Target, a bacterial thiopurine S-methyltransferase: MNHEFWHQSWQRGEIGFHLDCDHPQLLANFDRLQAKPDEVIFVPLCGKSRDLAWLAEQKLQVVGIELSPLAIQAFFDEHGLQPEREDLGDLQLWRAGAIRIYCGDFFALRQQHLQGSRLVYDRAALMALPPQVRRDYAARLTEWMPSGGRMLLISNSYDQQLIDGPPFSVPAGEIEQLYGTAFDIEMLSSKEMIDAHPGLRQRGLDSFVAETFLLEKR

Binder, an 88-residue helical miniprotein, as it stands at the start: SEEELYERLVELMRKYAVVTEEDLEDFRERFEEFMEEQDAEDKEERARALAEFVKEFLREKLNFDFRDILGYFFERELLLLLEEFFSR

A model of the two together, with the target as the first chain:
Amino acid sequence: MNHEFWHQSWQRGEIGFHLDCDHPQLLANFDRLQAKPDEVIFVPLCGKSRDLAWLAEQKLQVVGIELSPLAIQAFFDEHGLQPEREDLGDLQLWRAGAIRIYCGDFFALRQQHLQGSRLVYDRAALMALPPQVRRDYAARLTEWMPSGGRMLLISNSYDQQLIDGPPFSVPAGEIEQLYGTAFDIEMLSSKEMIDAHPGLRQRGLDSFVAETFLLEKR
Amino acid sequence: SEEELYERLVELMRKYAVVTEEDLEDFRERFEEFMEEQDAEDKEERARALAEFVKEFLREKLNFDFRDILGYFFERELLLLLEEFFSR
Repeated sequence: MNHEFWHQSWQRGEIGFHLDCDHPQLLANFDRLQAKPDEVIFVPLCGKSRDLAWLAEQKLQVVGIELSPLAIQAFFDEHGLQPEREDLGDLQLWRAGAIRIYCGDFFALRQQHLQGSRLVYDRAALMALPPQVRRDYAARLTEWMPSGGRMLLISNSYDQQLIDGPPFSVPAGEIEQLYGTAFDIEMLSSKEMIDAHPGLRQRGLDSFVAETFLLEKR
Repeated sequence: SEEELYERLVELMRKYAVVTEEDLEDFRERFEEFMEEQDAEDKEERARALAEFVKEFLREKLNFDFRDILGYFFERELLLLLEEFFSR
């Protein structure tokens, strides 16, 4: 396979492997994080997200946390990486190259595990959590992030009464309640996306608003 | 038990997808065949194989997209369910 074929297919969006992640808002807004080479970005509840690999391609050190070892293994398998594993007691560390994923409960993390990160990418993490848990989650991120730290947060807003989560609807008003005391919050995008989600429409939703925020820790 | 696993898988499918009784009858038949033919000895390998079996059923029979938001959360709960079941 020649390099020109890969470049042409990648540019046209025809190779799903490199374009199968939900990172259009990450691509569009990554520069707003003002990340510098070799900085650490924290990706909570990362699953097997392709965004981890994309962030590493931006010359960042990537730190994730994920409860499911099957999801972590699937991520490394899909990217052709062979991780080293280290047992840390309440957590297990899986790492290859610039990517480190802690396997375990998010609430077992301590400040030192984040390796000095001032950057957070929250995609499908906040909305995975029921209300009380997401308040505790937000409080932990607020405690960990230093002044001038930045978070790119992708959330969705819809009628929660029509869907028994997860996912949970976390609208802009709640994001302001969770983070507004400690962060400057800017909405970068708000788009009605129900037509892109026929499964949600079949479940009875008439509206599913995708919202992207930039948070800067004061 | 295998029947408890089947019931939890059906419950999970109903939570995230629109399934008919005909779909569930088809799923039961395929699930029983898969479990009888499963010969992997490693617990993680067995869990991964079953996860792929369930995902393929949903993709093929229900046109389910695992890259969509509902598909993402279905897969997350599926993996956690299987990890619990096979760790016993």

Let's look at the site first. The target offers a greasy surface: Pro69, Leu70 and Ala71 in one patch, Ala124, Met127, Ala128, Pro166, Pro167 and Leu200 in another. Charged and polar groups are mixed in, notably Lys48, Ser68, Asp77, His197 and Arg203.

On the binder, residues 15 and 16 lie in helix 1, 17 and 18 in a loop, 44 to 59 in helix 3, 66 to 68 in a second loop, and 69 to 83 in helix 4, which makes most of the contacts. Phe73 sits on the second greasy patch, Leu79 on the first, and Glu75 forms a salt bridge with target Lys48.

Everything here, structures and binding outcomes alike, is computed from predicted interfaces; nothing has been measured. Each variant is compared with the best design so far, which I call the reference.

## K55E, R67E, E83D

In the starting design, Lys55 sits near target Lys48, like charge facing like. Arg67 only grazes target Asp22. Glu83 hydrogen-bonds to Ser68 and the Leu70 backbone, and lies against Ser68, Pro69 and Leu70.

Shown here is the binder carrying all three substitutions, which is predicted to outperform the reference. Asp83 keeps every contact Glu83 had, while Glu55 and Glu67 find no steady partner. Removing the Lys55–Lys48 repulsion may help, but the three aren't separated. All three carry forward.

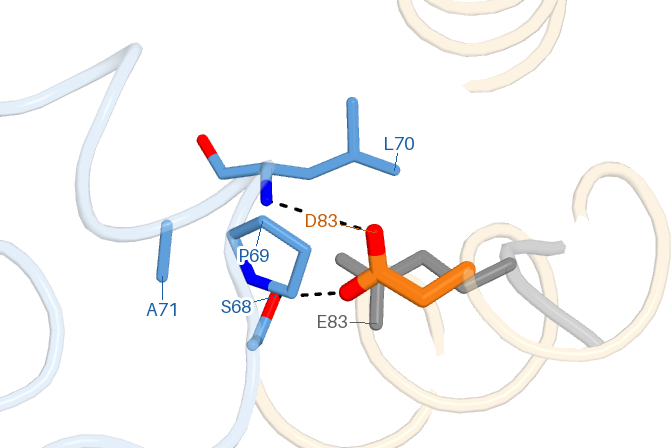
Close-up of E83D, old side chain gray and new one orange, with target Ser68, Pro69, Leu70 and Ala71 in blue. Only one of the repeated predictions is pictured each time, with dashes for its possible hydrogen bonds; the text goes by what most predictions agree on, which may be fewer bonds.

## E67R, L80S, D83M

Glu67 has no steady contact in the reference. Leu80 rests on target Leu67 and Ser68, and Asp83 holds its hydrogen bonds to Ser68 and the Leu70 backbone.

This variant is thought to leave the binder far less able to bind the target. Ser80 touches nothing steadily, Met83 keeps only Pro69 and Leu70, and Arg67 just skims Phe17. Methionine's side chain can't replace the aspartate's hydrogen bonds, a likely part of the loss. The reference stays.

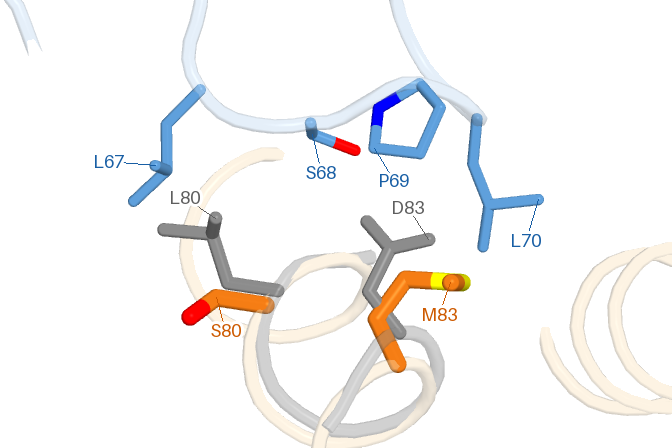
Close-up of D83M and L80S with target Leu67, Ser68, Pro69 and Leu70.

## Y16W, D83F

Tyr16 contacts target Arg203 through a backbone hydrogen bond. Asp83 is again the residue bonded to Ser68 and the Leu70 backbone.

Of the two, the better binder is predicted to be the reference, by a wide margin. Trp16 gains contact with Pro166 and Pro167, and Phe83 still covers Pro69 and Leu70, but the hydrogen bonds at both positions are gone. Extra aromatic surface apparently doesn't make up for them. The reference is unchanged.

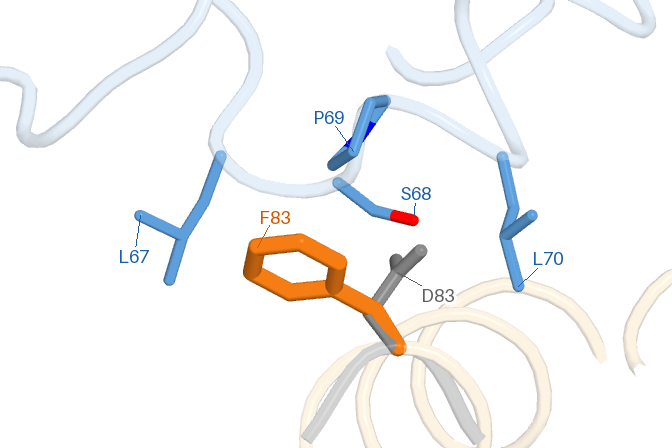
Close-up of D83F with target Leu67, Ser68, Pro69 and Leu70.

## I69T, R76V, D83M

Ile69 lies against target Leu200 and Phe208. Arg76 hydrogen-bonds to the backbones of Leu45 and Ala124, and Asp83 keeps its usual contacts.

With these substitutions, predicted binding deteriorates sharply versus the reference. Thr69 reaches only Pro167, Val76 has no steady contact, and Met83 keeps its packing but not its hydrogen bonds. The likely theme is lost polar contacts at 76 and 83, though the threonine may contribute too. Nothing carries forward.

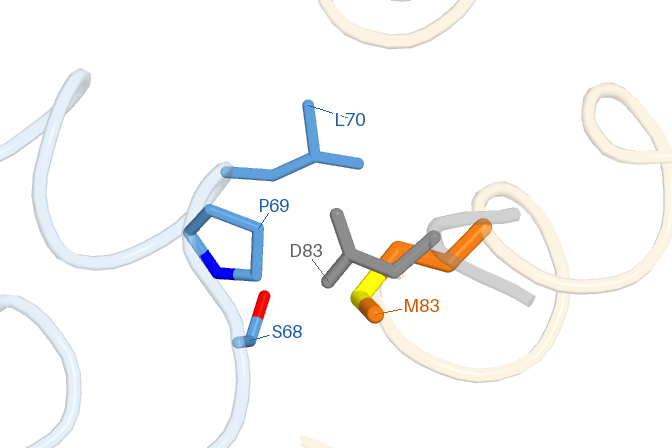
Close-up of D83M with target Ser68, Pro69 and Leu70.

## V18M, F73R, E75K

Val18 touches target Gln202. Phe73 is buried among Ala124, Met127, Ala128, Pro166 and Pro167, and Glu75 pairs with Lys48.

Against the reference, this variant is predicted to be a much poorer binder. The model can't place it reliably on the target, so there are no new contacts to read. A charged arginine probably suits the greasy surroundings of position 73 badly, but the other two substitutions aren't ruled out. We keep the reference.

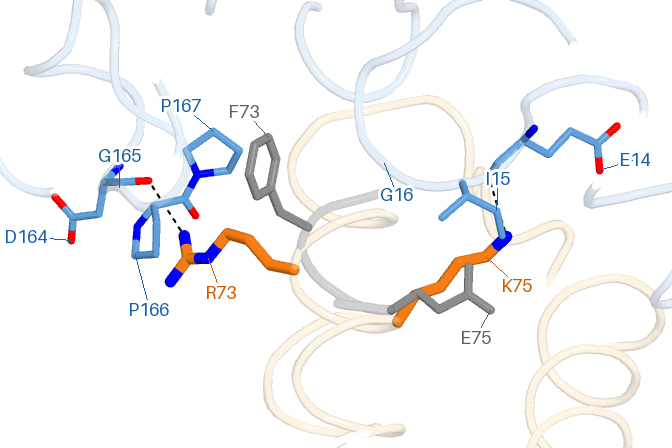
Close-up of F73R and E75K with target Glu14, Ile15, Gly16, Asp164, Gly165, Pro166 and Pro167.

## F73A, E75Y, D83N

The same Phe73 and Glu75 are replaced here, this time along with Asp83 and its hydrogen bonds to Ser68 and Leu70.

Shown here is a binder expected to underperform the reference by a large margin. Ala73 retains only Pro167, Tyr75 touches Lys48 without a salt bridge, and Asn83 keeps just Pro69. Alanine is probably too small to fill phenylalanine's place, although three changes share the result. The reference holds.

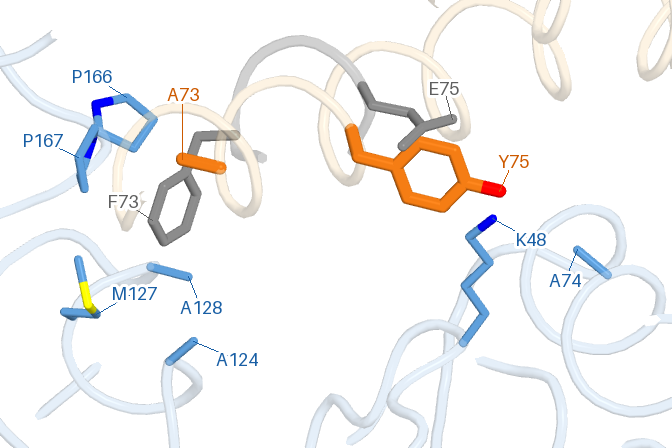
Close-up of F73A and E75Y with target Lys48, Ala74, Ala124, Met127, Ala128, Pro166 and Pro167.

## V18L, D68N

Val18 contacts target Gln202, and Asp68 rests against target His197.

The variant is thought to leave the binder about as able to bind the target as before. Leu18 moves to Gly199, and Asn68 stays on His197. Both substitutions are modest in size, which fits a small effect. Neither is adopted.

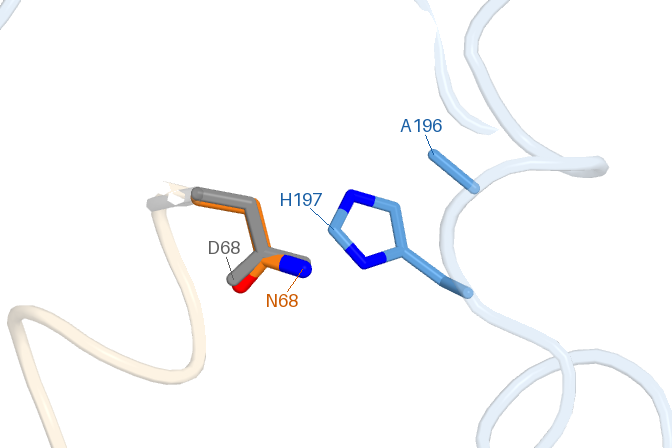
Close-up of D68N, the old binder laid onto the new pose, with target Ala196 and His197.

## A17E, R48I, Y72V, L79F

Ala17 skims target Arg203, and Arg48 is loosely near Leu70, Ala74 and Asp77. Tyr72 touches Ala124, and Leu79 covers Leu70 and Ala71.

Of the two, the better binder is predicted to be the variant. Phe79 now spans Lys48, Leu70, Ala71 and Ala74; Glu17 forms a salt bridge with Arg203; Ile48 meets Gln73; Val72 makes only slight contact. The whole pose shifts, and Glu55 now pairs with Lys48. The larger aromatic side chain at 79 plausibly helps, but credit can't be divided. All four join the reference.

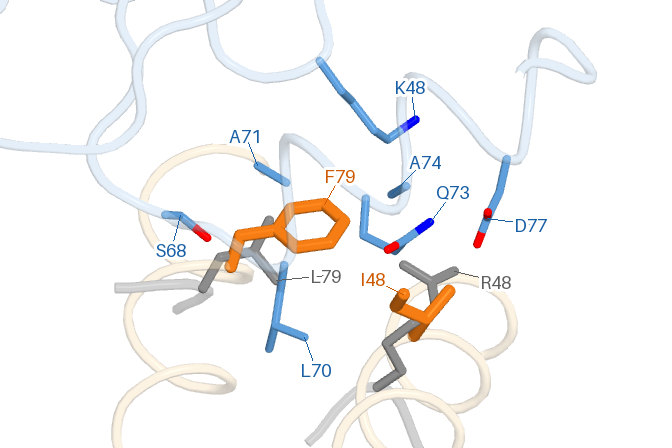
Close-up of L79F and R48I with target Lys48, Ser68, Leu70, Ala71, Gln73, Ala74 and Asp77.

## D68K, I69M, F73Y, R76A

In the new reference, Asp68 hydrogen-bonds to His197, and Ile69 lies on Ala124, Met127 and Phe208. Phe73 keeps its greasy pocket, and Arg76 its bonds to the Leu45 and Ala124 backbones.

Predicted binding falls far below the reference. Again no trustworthy pose emerges, so the contacts can't say which substitution matters. One plausible factor is that alanine can't make arginine's side-chain hydrogen bonds. The reference remains.

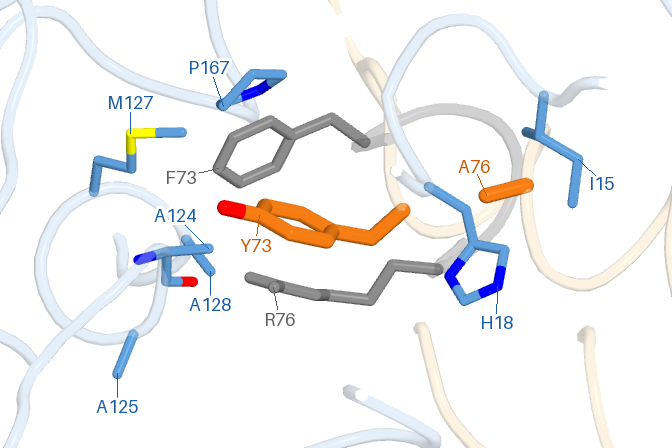
Close-up of F73Y and R76A with target Ile15, His18, Ala124, Ala125, Met127, Ala128 and Pro167.

## E75R, R76K

Glu75 forms its salt bridge with Lys48, and Arg76 bonds to the Leu45 and Ala124 backbones.

Against the reference, this pair is predicted to leave the binder essentially unchanged. Arg75 still lies along Lys48 despite the matching charge. Lys76 keeps the Leu45 hydrogen bond and its contact with Ala124. Lysine's positive, polar side chain is probably a fair stand-in for arginine. The reference stays as it is.

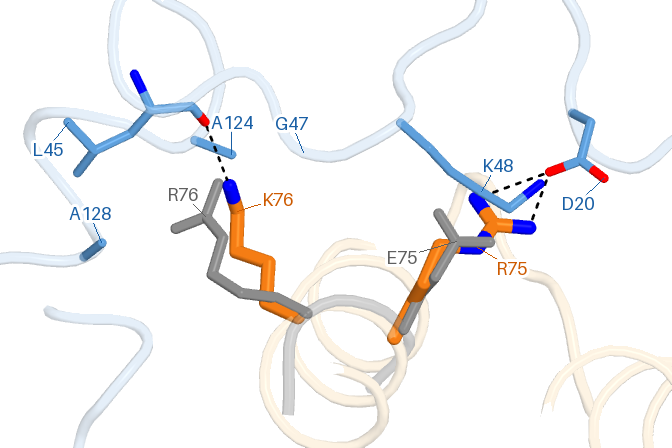
Close-up of R76K and E75R with target Asp20, Leu45, Gly47, Lys48, Ala124 and Ala128.

## E67D, L70W, E75W

Glu67 pairs with target Arg123, though it also sits near Asp51. Leu70 touches Pro167, His197 and Leu200, and Glu75 pairs with Lys48.

Shown here is a variant predicted to underperform the reference plainly. Trp70 gains Ile163 and Phe208, yet Asp67 only skims Arg123 and Trp75 only skims Phe17. The pose shifts, and Glu55 loses Lys48 as well. The lost charge pairs may outweigh the added aromatic contact. None of the three is kept.

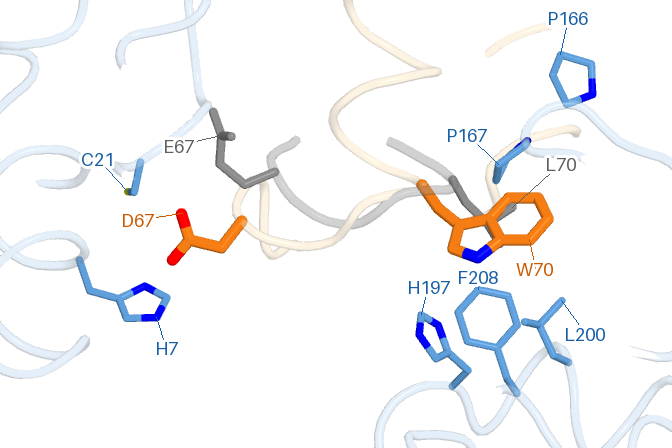
Close-up of L70W and E67D with target His7, Cys21, Pro166, Pro167, His197, Leu200 and Phe208.

## D68Y, L80W

Asp68 hydrogen-bonds to His197, while Leu80 rests on target Leu67.

The variant is thought to be about as able to bind the target as the reference. Tyr68 lies against His197, and Trp80 lightly touches Glu66, Leu67 and Ser68. The pose shifts, trading some contacts for others. Tyrosine's ring may compensate for the lost aspartate bond. The reference is retained.

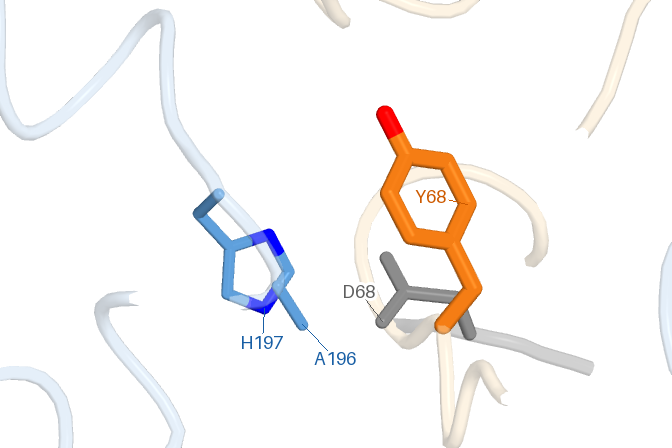
Close-up of D68Y with target Ala196 and His197.

## E44T, D68S

Glu44 leans on target Leu70, and Asp68 bonds to His197.

Of the two, neither is predicted to be the better binder. Thr44 still leans on Leu70, while Ser68 loses His197 and just reaches Arg123. The Asp68 hydrogen bond therefore looks dispensable, at least in this pairing. We move on with the same reference.

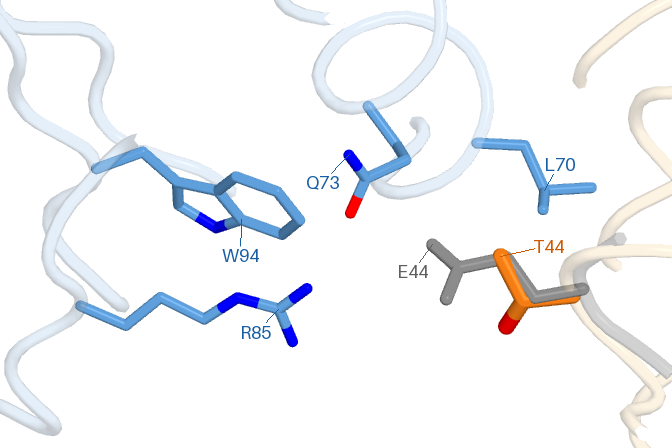
Close-up of E44T with target Leu70, Gln73, Arg85 and Trp94.

## Y16L, F66Y, F79N, D83E

Tyr16 skims Pro166, and Phe66 skims Arg123. Phe79 covers Lys48, Leu70, Ala71 and Ala74, and Asp83 keeps its bonds to Ser68 and Leu70.

Predicted binding deteriorates sharply versus the reference. Glu83 preserves all of aspartate's contacts, but Asn79 holds only Leu70, and Leu16 and Tyr66 hold nothing steady. A small polar side chain at 79 is the likeliest problem, though not an isolated one. The reference survives.

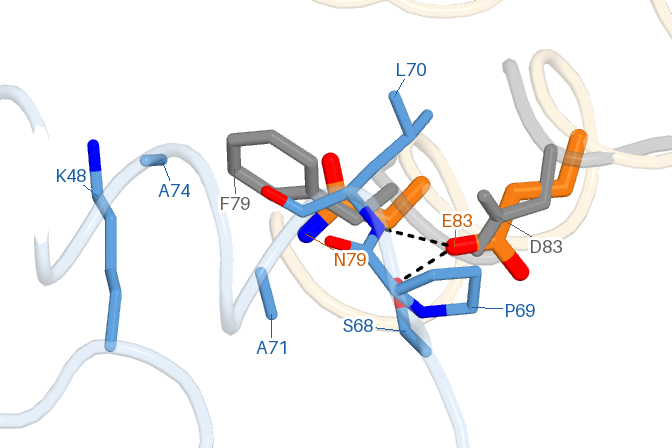
Close-up of D83E and F79N with target Lys48, Ser68, Pro69, Leu70, Ala71 and Ala74.

## D68T, F73L, R76L, D83F

Four familiar positions change: Asp68 on His197, Phe73 in its greasy pocket, Arg76 on the Leu45 and Ala124 backbones, and Asp83 on Ser68 and Leu70.

Against the reference, this is predicted to be a far poorer binder. No reliable pose results, so blame can't be assigned. Leucine at 76 and phenylalanine at 83 can't form side-chain hydrogen bonds, which may contribute. The reference is untouched.

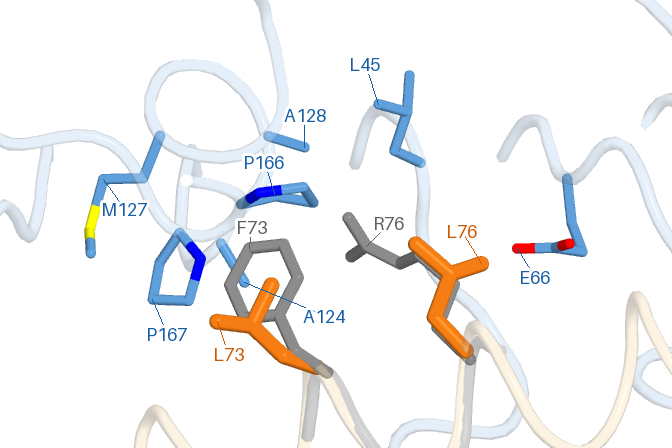
Close-up of F73L and R76L, the variant laid onto the earlier design's pose, with target Leu45, Glu66, Ala124, Met127, Ala128, Pro166 and Pro167.

## E17Y, F79K

Glu17 forms a salt bridge with Arg203. Phe79 covers Lys48, Leu70, Ala71 and Ala74.

Shown here is a binder predicted to fall far short of the reference. Tyr17 only skims Arg203. Lys79 keeps Leu70 and Ala71 but sits close to Lys48, and that like-charge pairing is a plausible cause. Asp68 also loses its bond to His197. Neither substitution is accepted.

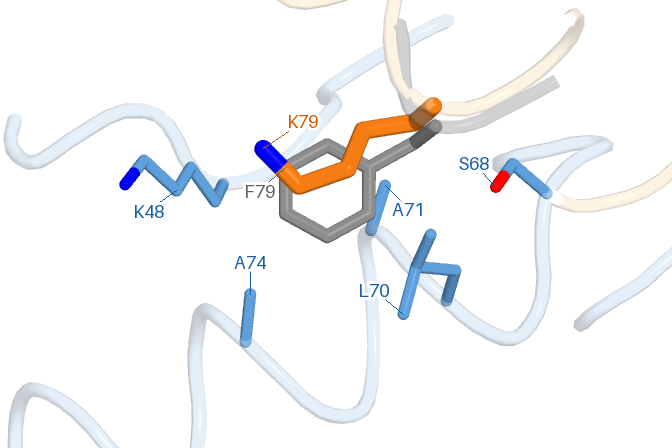
Close-up of F79K with target Lys48, Ser68, Leu70, Ala71 and Ala74.

## E17M, E77H

Glu17 again starts in its salt bridge with Arg203, and Glu77 slightly touches Pro166.

The variant is thought to leave the binder better able to bind the target. Met17 has no steady contact, so the Arg203 salt bridge seems dispensable here. His77 settles against Pro166, where its ring may suit the proline better than a charged glutamate does. Lys15 and Tyr16 also gain hydrogen bonds, to the backbones of Gly165 and Pro166. Both substitutions carry forward.

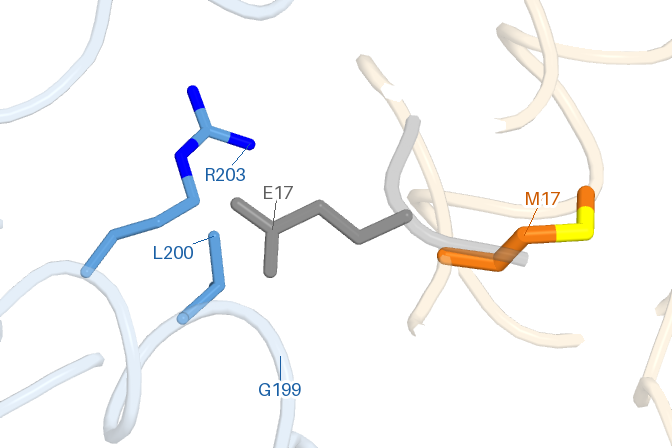
Close-up of E17M with target Gly199, Leu200 and Arg203.

## The design we end with

That last variant is the overall best, predicted to bind far better than the start. It carries A17M, R48I, K55E, R67E, Y72V, E77H, L79F and E83D.

Final binder sequence: SEEELYERLVELMRKYMVVTEEDLEDFRERFEEFMEEQDAEDKEERAIALAEFVEEFLREKLNFDFEDILGVFFERHLFLLLDEFFSR

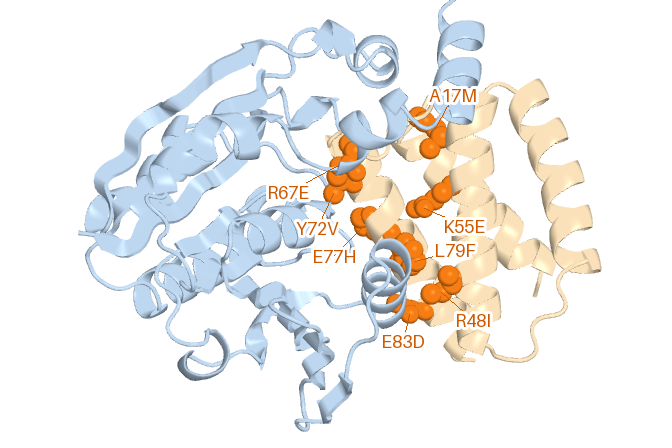
The whole final complex, target pale blue and binder pale orange, with the side chains that differ from the start as orange spheres.

## What this target wants

The predictions favor a greasy helix 4 with polar anchors. Position 73 wants phenylalanine: arginine, alanine, tyrosine and leucine all appear in far weaker variants, though always in company. Position 79 wants a large hydrophobic side chain, with phenylalanine in the final design; asparagine and lysine both accompany large losses. Isoleucine at 69 and leucine at 70 are the safest choices seen.

Position 83 wants an acid that can hydrogen-bond to Ser68; methionine, phenylalanine and asparagine there all coincide with large losses. Position 76 wants a long, positive side chain: lysine is tolerated, while valine, alanine and leucine appear only in poor variants. Glutamate at 75 pairs well with Lys48, though arginine passes alongside R76K.

Position 68 is forgiving, accepting asparagine, tyrosine or serine at little predicted cost. At 17, the salt bridge isn't essential.

So avoid small or polar side chains against the greasy patches, avoid a lysine at 79 beside Lys48, and don't trade the hydrogen bonds at 83 for extra bulk. Since most substitutions came in groups, treat these as leanings, not rules.